# A nanobody against a Medicago acyltransferase

The target is an acyl-CoA N-acyltransferase superfamily protein from Medicago truncatula.

Target sequence: MANIVGSGSPMIVWNEGTKRFETEDKKAYLEYVLRDNGKVLDLVHTFVPPSKRGLGLASHLTLAAFNHATSHSLSVIPTCSYISETFLPKNPSWNSVVYKESGQSHI

Starting nanobody: QVQLQESGGGLVQAGGSLRLSCAASGSISSLDSGGWYRQAPGKQREFVAISVTSPTLYAGSVKGRFTISRDNAKNTVYLQMNSLEPEDTAVYYCNVLAGRVYYWGQGTQVTVSA

Co-folded model of the target and the binder:
């Protein structure tokens, strides 16, 4: 079935005070830590409560974080296992935003 | 609240061009960023291009063929797509940052025939 996504795509709020990307009701979120003098966005923890599972929220939270990193010229560390083990393998084009140390490539 | 309306999609032959538009309306004063993403059948939504105050960034697969631009007076984001290939077939979604909120459009279908 084709998934025609319009008003059904969730709004994601960037909450700088709590260091989270979160749903409007704040019950699902992706927590981050800024590193390297604010140049690196370390995505550390994804939480989606059981009542909100099956709606693709983890994916949408992650898209917002990568959009944010791209918009702000940040690199991403995919510390959260959902992102490193599920999101990035399914969305390999985002590997270009992933942080890498000088002289190395990390996948 | 902000609403996004994509337009400009359609059917085009390989090698052709399309120009997508994404107009933001509602309670907004300005867009902090505007970008385009796409989702082909059976695949996850992937990054295409993003425009901020600086810089403009592109996915490697579209660099040189696609150009993102903005008209801030109209709160509108554009994607000029040239040299289209069948692999560019997807639903294209606009995403904007306004007032610390990331909004998505409903998507517009682009189909590139051989």
């Amino acid at each position: 079935m084709a998934n025609i996504v319009g008003s059904g795509s969730p709004m994601i709020v960037w909450n700088e005070g709590t260091k989270r990307f979160e749903t409007e009701d704040k019950k699902a979120y992706l927590e981050y830590v800024l590193r390297d003098n604010g140049k690196v966005l370390d995505l550390v923890h994804t939480f989606v409560p059981p009542s909100k599972r099956g709606l693709g929220l983890a994916s949408h939270l992650t898209l917002a974080a990568f959009n944010h990193a791209t918009s702000h010229s940040l690199s991403v560390i995919p510390t959260c296992s959902y992102i490193s083990e599920t999101f990035l393998p399914k969305n390999p084009s985002w590997n270009s935003v992933v942080y890498k140390e000088s002289g190395q490539s990390h996948i | 609240q902000v609403q996004l309306q994509e337009s400009g999609g359609g059917l085009v032959q390989a090698g052709g061009s399309l120009r997508l538009s994404c107009a933001a309306s509602g309670s907004i004063s300005s867009l902090d960023s505007g970008g385009w993403y796409r989702q082909a059948p059976g695949k996850q939504r992937e990054f295409v291009a993003i425009s901020v105050t600086s810089p403009t960034l592109y996915a490697g697969s579209v660099k040189g063929r696609f150009t993102i631009s903005r008209d801030n007076a109209k709160n509108t984001v554009y994607l000029q797509m040239n040299s289209l290939e069948p692999e560019d077939t997807a639903v294209y979604y606009c995403n904007v940052l306004a007032g610390r909120v990331y909004y998505w459009g409903q998507g517009t279908q682009v189909t590139v025939s051989a």

Numbering is sequential along each chain, not by an antibody scheme. All structures and binding effects here are computed, not measured.

The nanobody's CDR3 runs alongside a target strand, with R100 and Y102 forming backbone hydrogen bonds to the target's W14 and I12. Its CDR2 and framework cover the target helix bearing L63, N67, T70 and S71, and reach the target's W94. Each mutant is built on, and compared with, the best design so far, called the reference. Mutations always refer to the nanobody.

Mutant 1. S33P replaces a CDR1 serine that grazes the target's N67 and S71. Predicted binding is improved, making this the reference. Proline only brushes S71, but the nanobody's I50 and V52 gain packing against the target's W94 and T70, so a stiffer loop may help seat its neighbours.

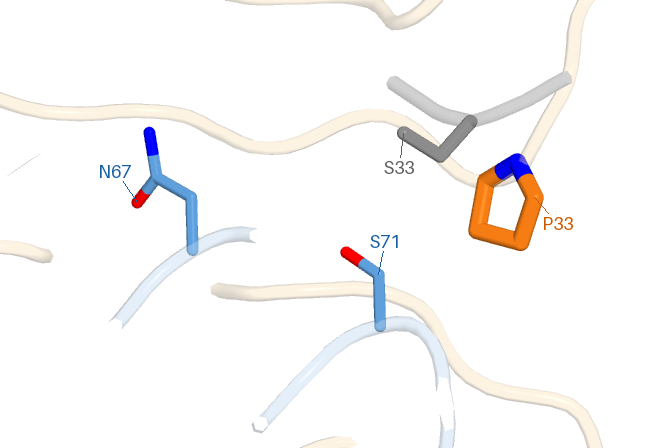
S33P beside the target's N67 and S71, with the old side chain gray, the new one orange and target residues blue. Here and below, any dashes link polar atoms that lie close in one sampled model; the discussion ignores those that don't recur across predictions.

Mutant 2. L57Y enlarges a CDR2 leucine resting on the target's T70. The mutation is predicted to be strongly deleterious and is dropped. No reliable binding arrangement emerges; perhaps the ring cannot be accommodated among its current neighbours.

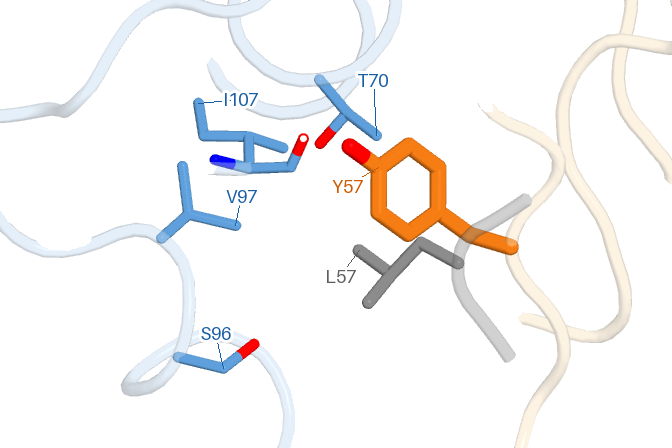
L57Y with the target's T70, S96, V97 and I107.

Mutant 3. I50Y and R100L replace a CDR2 isoleucine touching the target's T70 and W94, and the arginine whose backbone pairs with its W14. The pair is expected to reduce affinity sharply and is discarded. The complex becomes uncertain, and either added bulk or lost charge could be responsible.

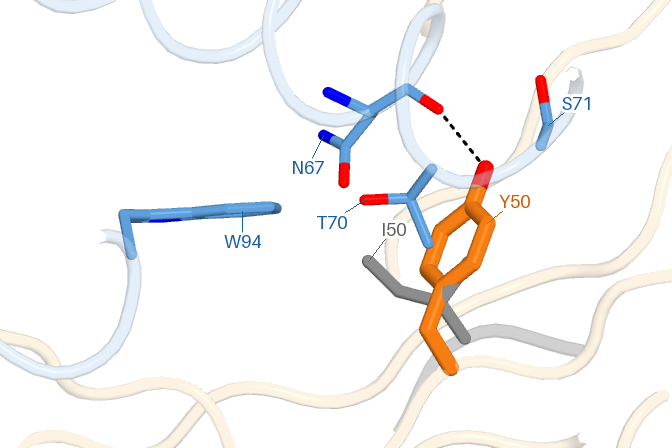
I50Y near the target's N67, T70, S71 and W94.

Mutant 4. I50L reshapes that same isoleucine, while N95Y replaces a CDR3 asparagine hydrogen-bonded to the target's N67. Together they are expected to enhance affinity, and both enter the reference. Leucine keeps the T70 contact, and tyrosine lies against the target's A64 and N67. Broader coverage of the helix may help, though this mutant cannot separate the two effects.

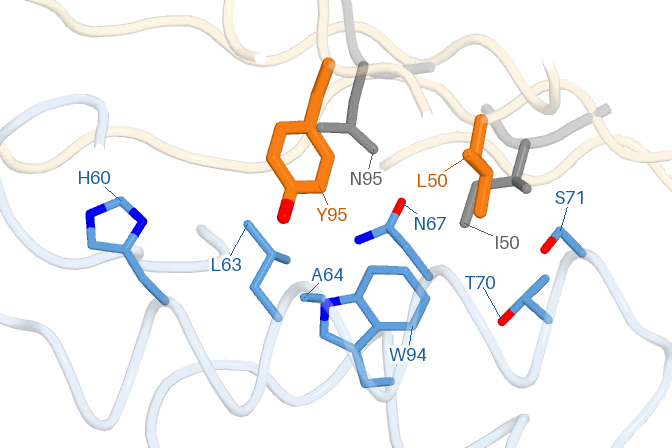
I50L and N95Y facing the target's L63, A64, N67, T70 and W94.

Mutant 5. L97F and Y103T alter CDR3, where the leucine skims the target's H72 and the tyrosine lies on its M11. The combination is predicted to be beneficial and is carried forward. Phenylalanine reaches the target's W14, threonine still meets M11, and the nanobody's D32 gains a hydrogen bond to the target's S71. Aromatic packing is a plausible contributor, but neither mutation is tested alone.

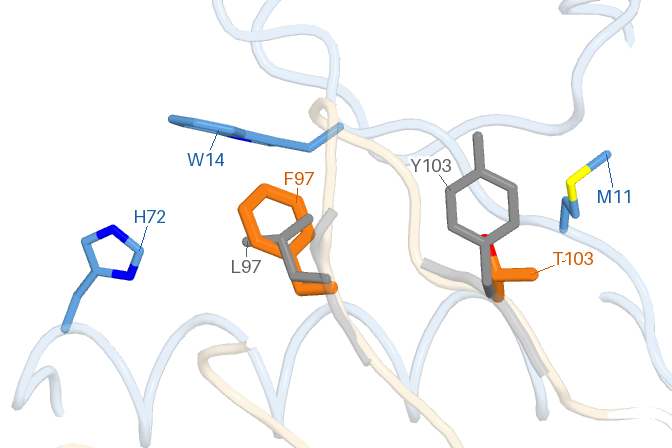
L97F and Y103T with the target's M11, W14 and H72.

Mutant 6. L50H and L57F replace two CDR2 leucines, the first contacting the target's T70 and W94, the second now only grazing T70. Predicted binding is greatly reduced, so the reference stands. Histidine hydrogen-bonds to the target's N67 and phenylalanine meets its T70, W94 and V97, but the nanobody shifts and CDR1 loses its contacts with N67 and S71. The local gains seem to cost the wider fit.

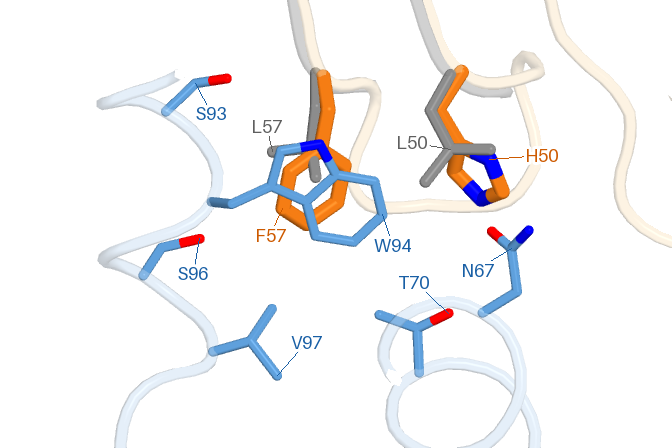
L50H and L57F near the target's N67, T70, W94 and V97, with the old binder laid onto the new pose.

Mutant 7. Y95R swaps the tyrosine, now lying on the target's L63 and N67, for arginine. This is predicted to be severely damaging and is rejected. No convincing complex forms, possibly because a flexible, charged side chain suits this largely uncharged patch poorly.

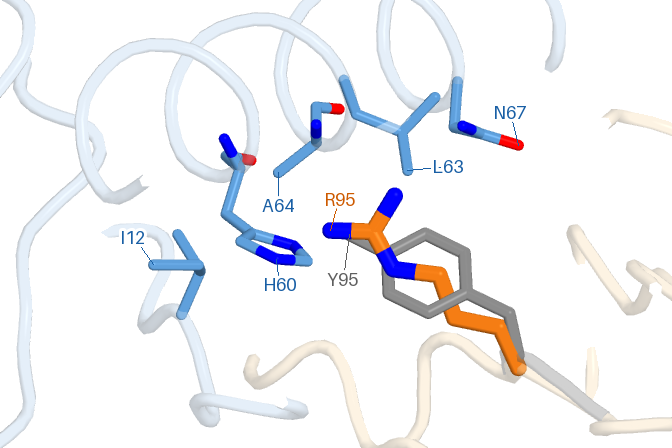
Y95R laid onto the earlier pose, near the target's L63, A64 and N67.

Mutant 8. L57Y returns, with the leucine now making only faint contact with the target's T70. This time it is predicted to be advantageous and joins the reference. Tyrosine settles on T70, and the nanobody's R100 regains packing on the target's W14. Positions 50, 95, 97 and 103 have changed since mutant 2 and may have made room for the ring, although the contacts do not show how.

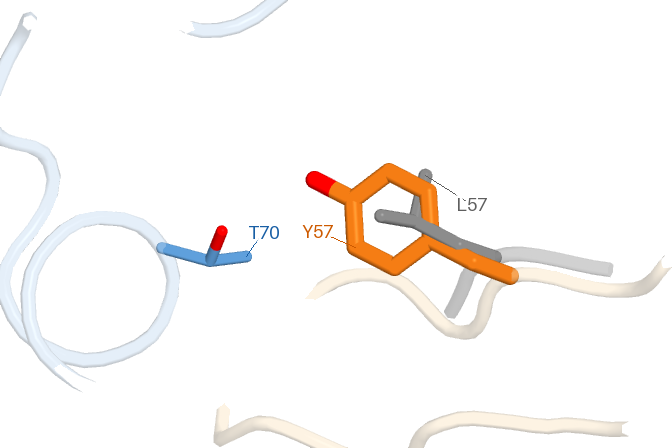
L57Y beside the target's T70.

Mutant 9. P55G changes a CDR2 proline with no lasting target contact. Y102F removes the hydroxyl from a tyrosine that nestles against the target's F21, A64 and H68 and hydrogen-bonds to H68's side chain and backbone. The pair is expected to reduce affinity greatly and is set aside. Phenylalanine keeps the packing and backbone pairing but loses both H68 bonds, a likely cost, while the framework loses contact with the target's I4 and V5.

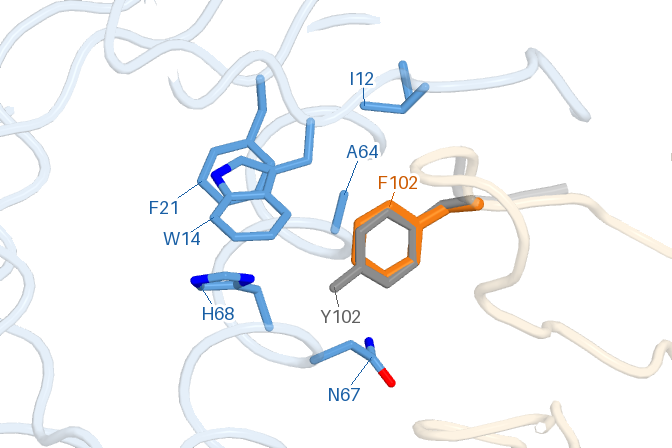
Y102F among the target's I12, F21, A64 and H68.

Mutant 10. D32S replaces the CDR1 aspartate bonded to the target's S71, and Y95W enlarges the ring on its L63 and N67. Predicted binding is much reduced, and neither is kept. Serine makes no persistent contact, while tryptophan retains the packing and adds the target's A64. The lost hydrogen bond, an oversized ring or both could explain it.

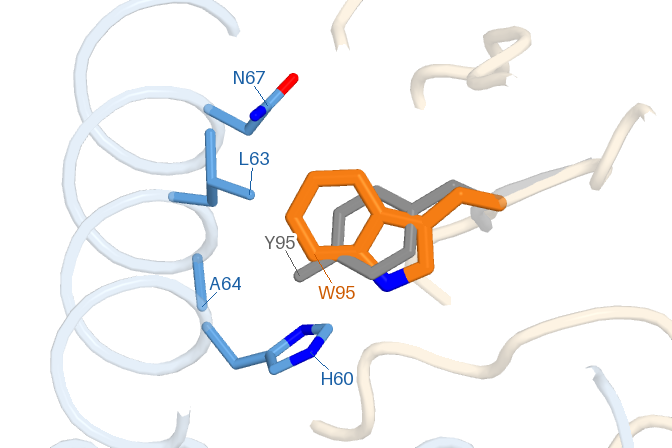
Y95W against the target's H60, L63, A64 and N67.

Mutant 11. R100K replaces an arginine that pairs with and lies against the target's W14 and forms a salt bridge to its E16. The swap is predicted to be neutral, and the reference keeps arginine. Lysine preserves only the backbone bond, suggesting that the salt bridge and side-chain packing are dispensable.

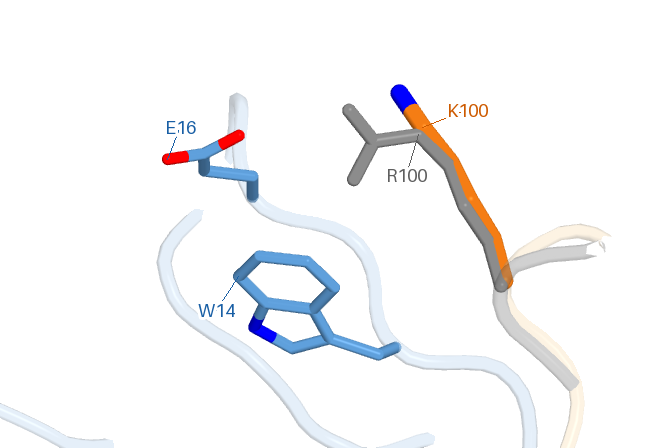
R100K beside the target's W14 and E16.

Mutant 12. Y95N restores the original asparagine in place of the ring on the target's L63 and N67. The reversal is predicted to be highly deleterious and is not adopted. The hydrogen bond to N67 returns, but the L63 packing goes, as do CDR1's contacts with N67 and S71. This isolates tyrosine's value here: covering the helix appears to matter more than one polar bond.

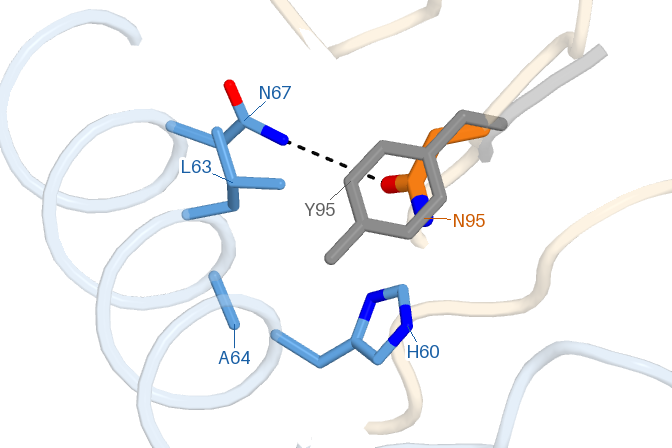
Y95N facing the target's H60, L63, A64 and N67.

Mutant 13. G99N replaces a CDR3 glycine with no consistent target contact, while Y102F again removes the hydroxyl bonded to the target's H68. Together they are predicted to be very damaging, leaving the reference in place. No dependable pose is found. Losing glycine's flexibility may compound the missing hydrogen bonds.

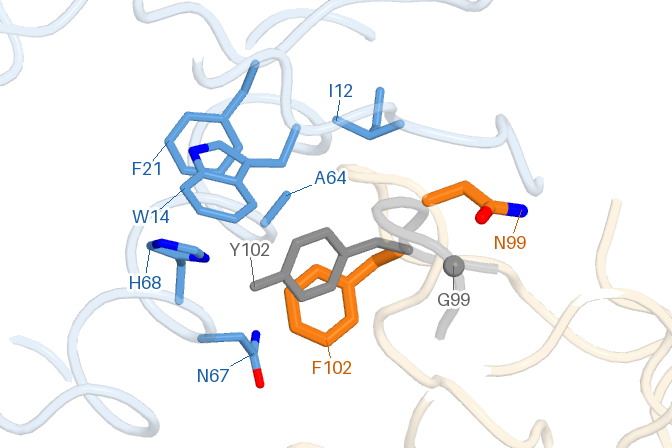
Y102F and G99N laid onto the earlier pose, near the target's I12, W14, F21 and H68.

Mutant 14. Y102N shrinks the tyrosine set against the target's F21, A64 and H68. It is expected to reduce affinity drastically and is abandoned. The nanobody has no well-defined placement, probably because asparagine is too short to fill the site or reach H68 as tyrosine does.

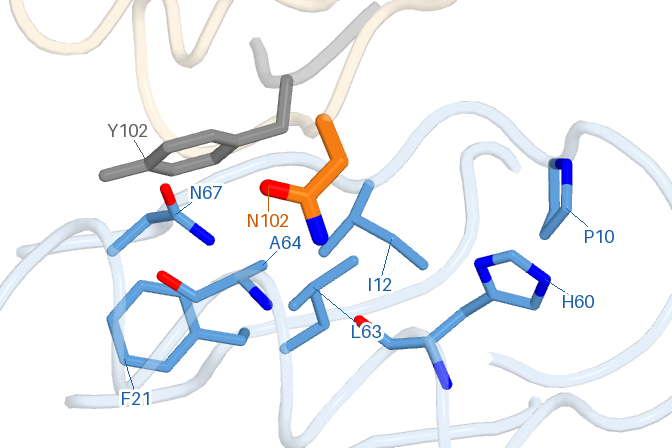
Y102N laid onto the earlier pose, near the target's I12, F21, A64 and N67.

Mutant 15. P55G alone replaces the proline that sits clear of the target. Predicted binding is essentially unchanged, and proline stays. Glycine makes no regular contact either, which points to Y102F as the main liability in mutant 9.

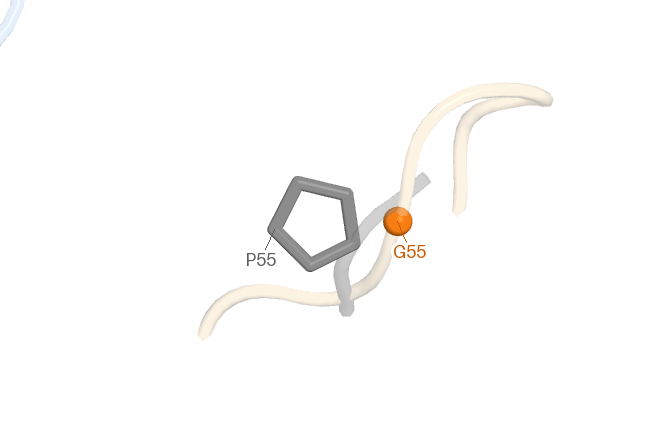
P55G, with no target residue close enough to draw.

Mutant 16. R100T and V101L change the arginine engaging the target's W14 and E16, and the valine resting on its M11 and V13. The pair is predicted to be strongly deleterious and is left out. No credible complex results. Either mutation might disturb CDR3's pairing with the strand.

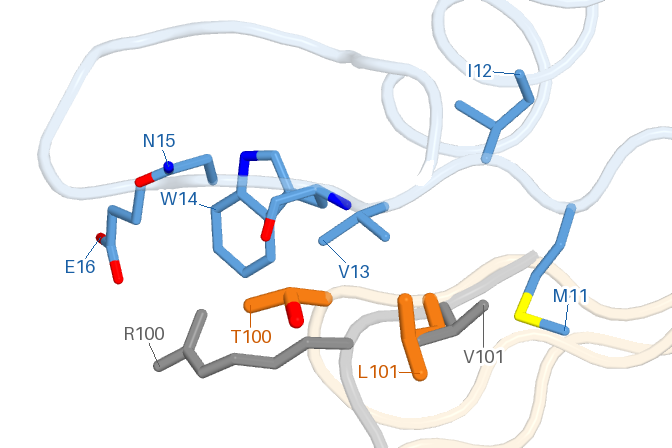
R100T and V101L laid onto the earlier pose, along the target's M11 to E16.

The best design is mutant 8, carrying S33P, I50L, L57Y, N95Y, L97F and Y103T. Its modelled interface is confident, and its predicted binding is greatly improved over the start.

Final nanobody: QVQLQESGGGLVQAGGSLRLSCAASGSISSLDPGGWYRQAPGKQREFVALSVTSPTYYAGSVKGRFTISRDNAKNTVYLQMNSLEPEDTAVYYCYVFAGRVYTWGQGTQVTVSA

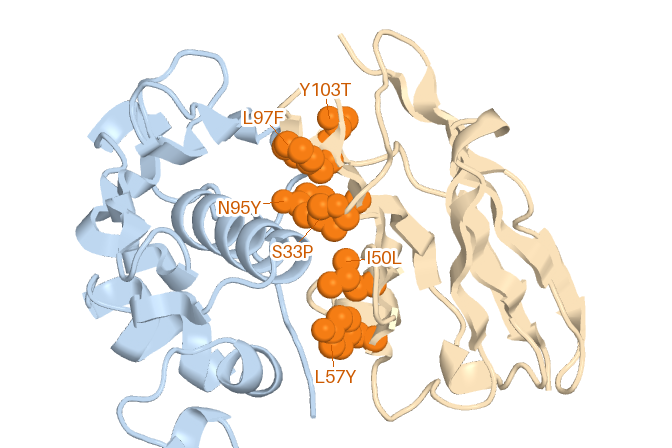
The final complex, with the target pale blue, the nanobody pale orange and mutated side chains as orange spheres.

For this target, the predictions favor a CDR3 that pairs with the backbone of I12 and W14, with tyrosine at nanobody position 102 supplying both a ring for the target's F21 and A64 and a hydroxyl for its H68. They also favor tyrosine at 95, over the target's L63 and N67. Arginine or lysine serves at 100, and the best design has valine at 101 and phenylalanine at 97 along the strand.

Farther along the helix, the favored combination is nanobody D32 and P33 by the target's S71, with L50 and Y57 on its T70, although Y57 helps only in the later background. Position 55 accepts proline or glycine. The predictions argue against phenylalanine or asparagine at 102, and arginine or asparagine at 95. Tryptophan at 95, aromatic rings at 50 and uncharged residues at 100 also warrant caution, though each fares badly only in paired tests.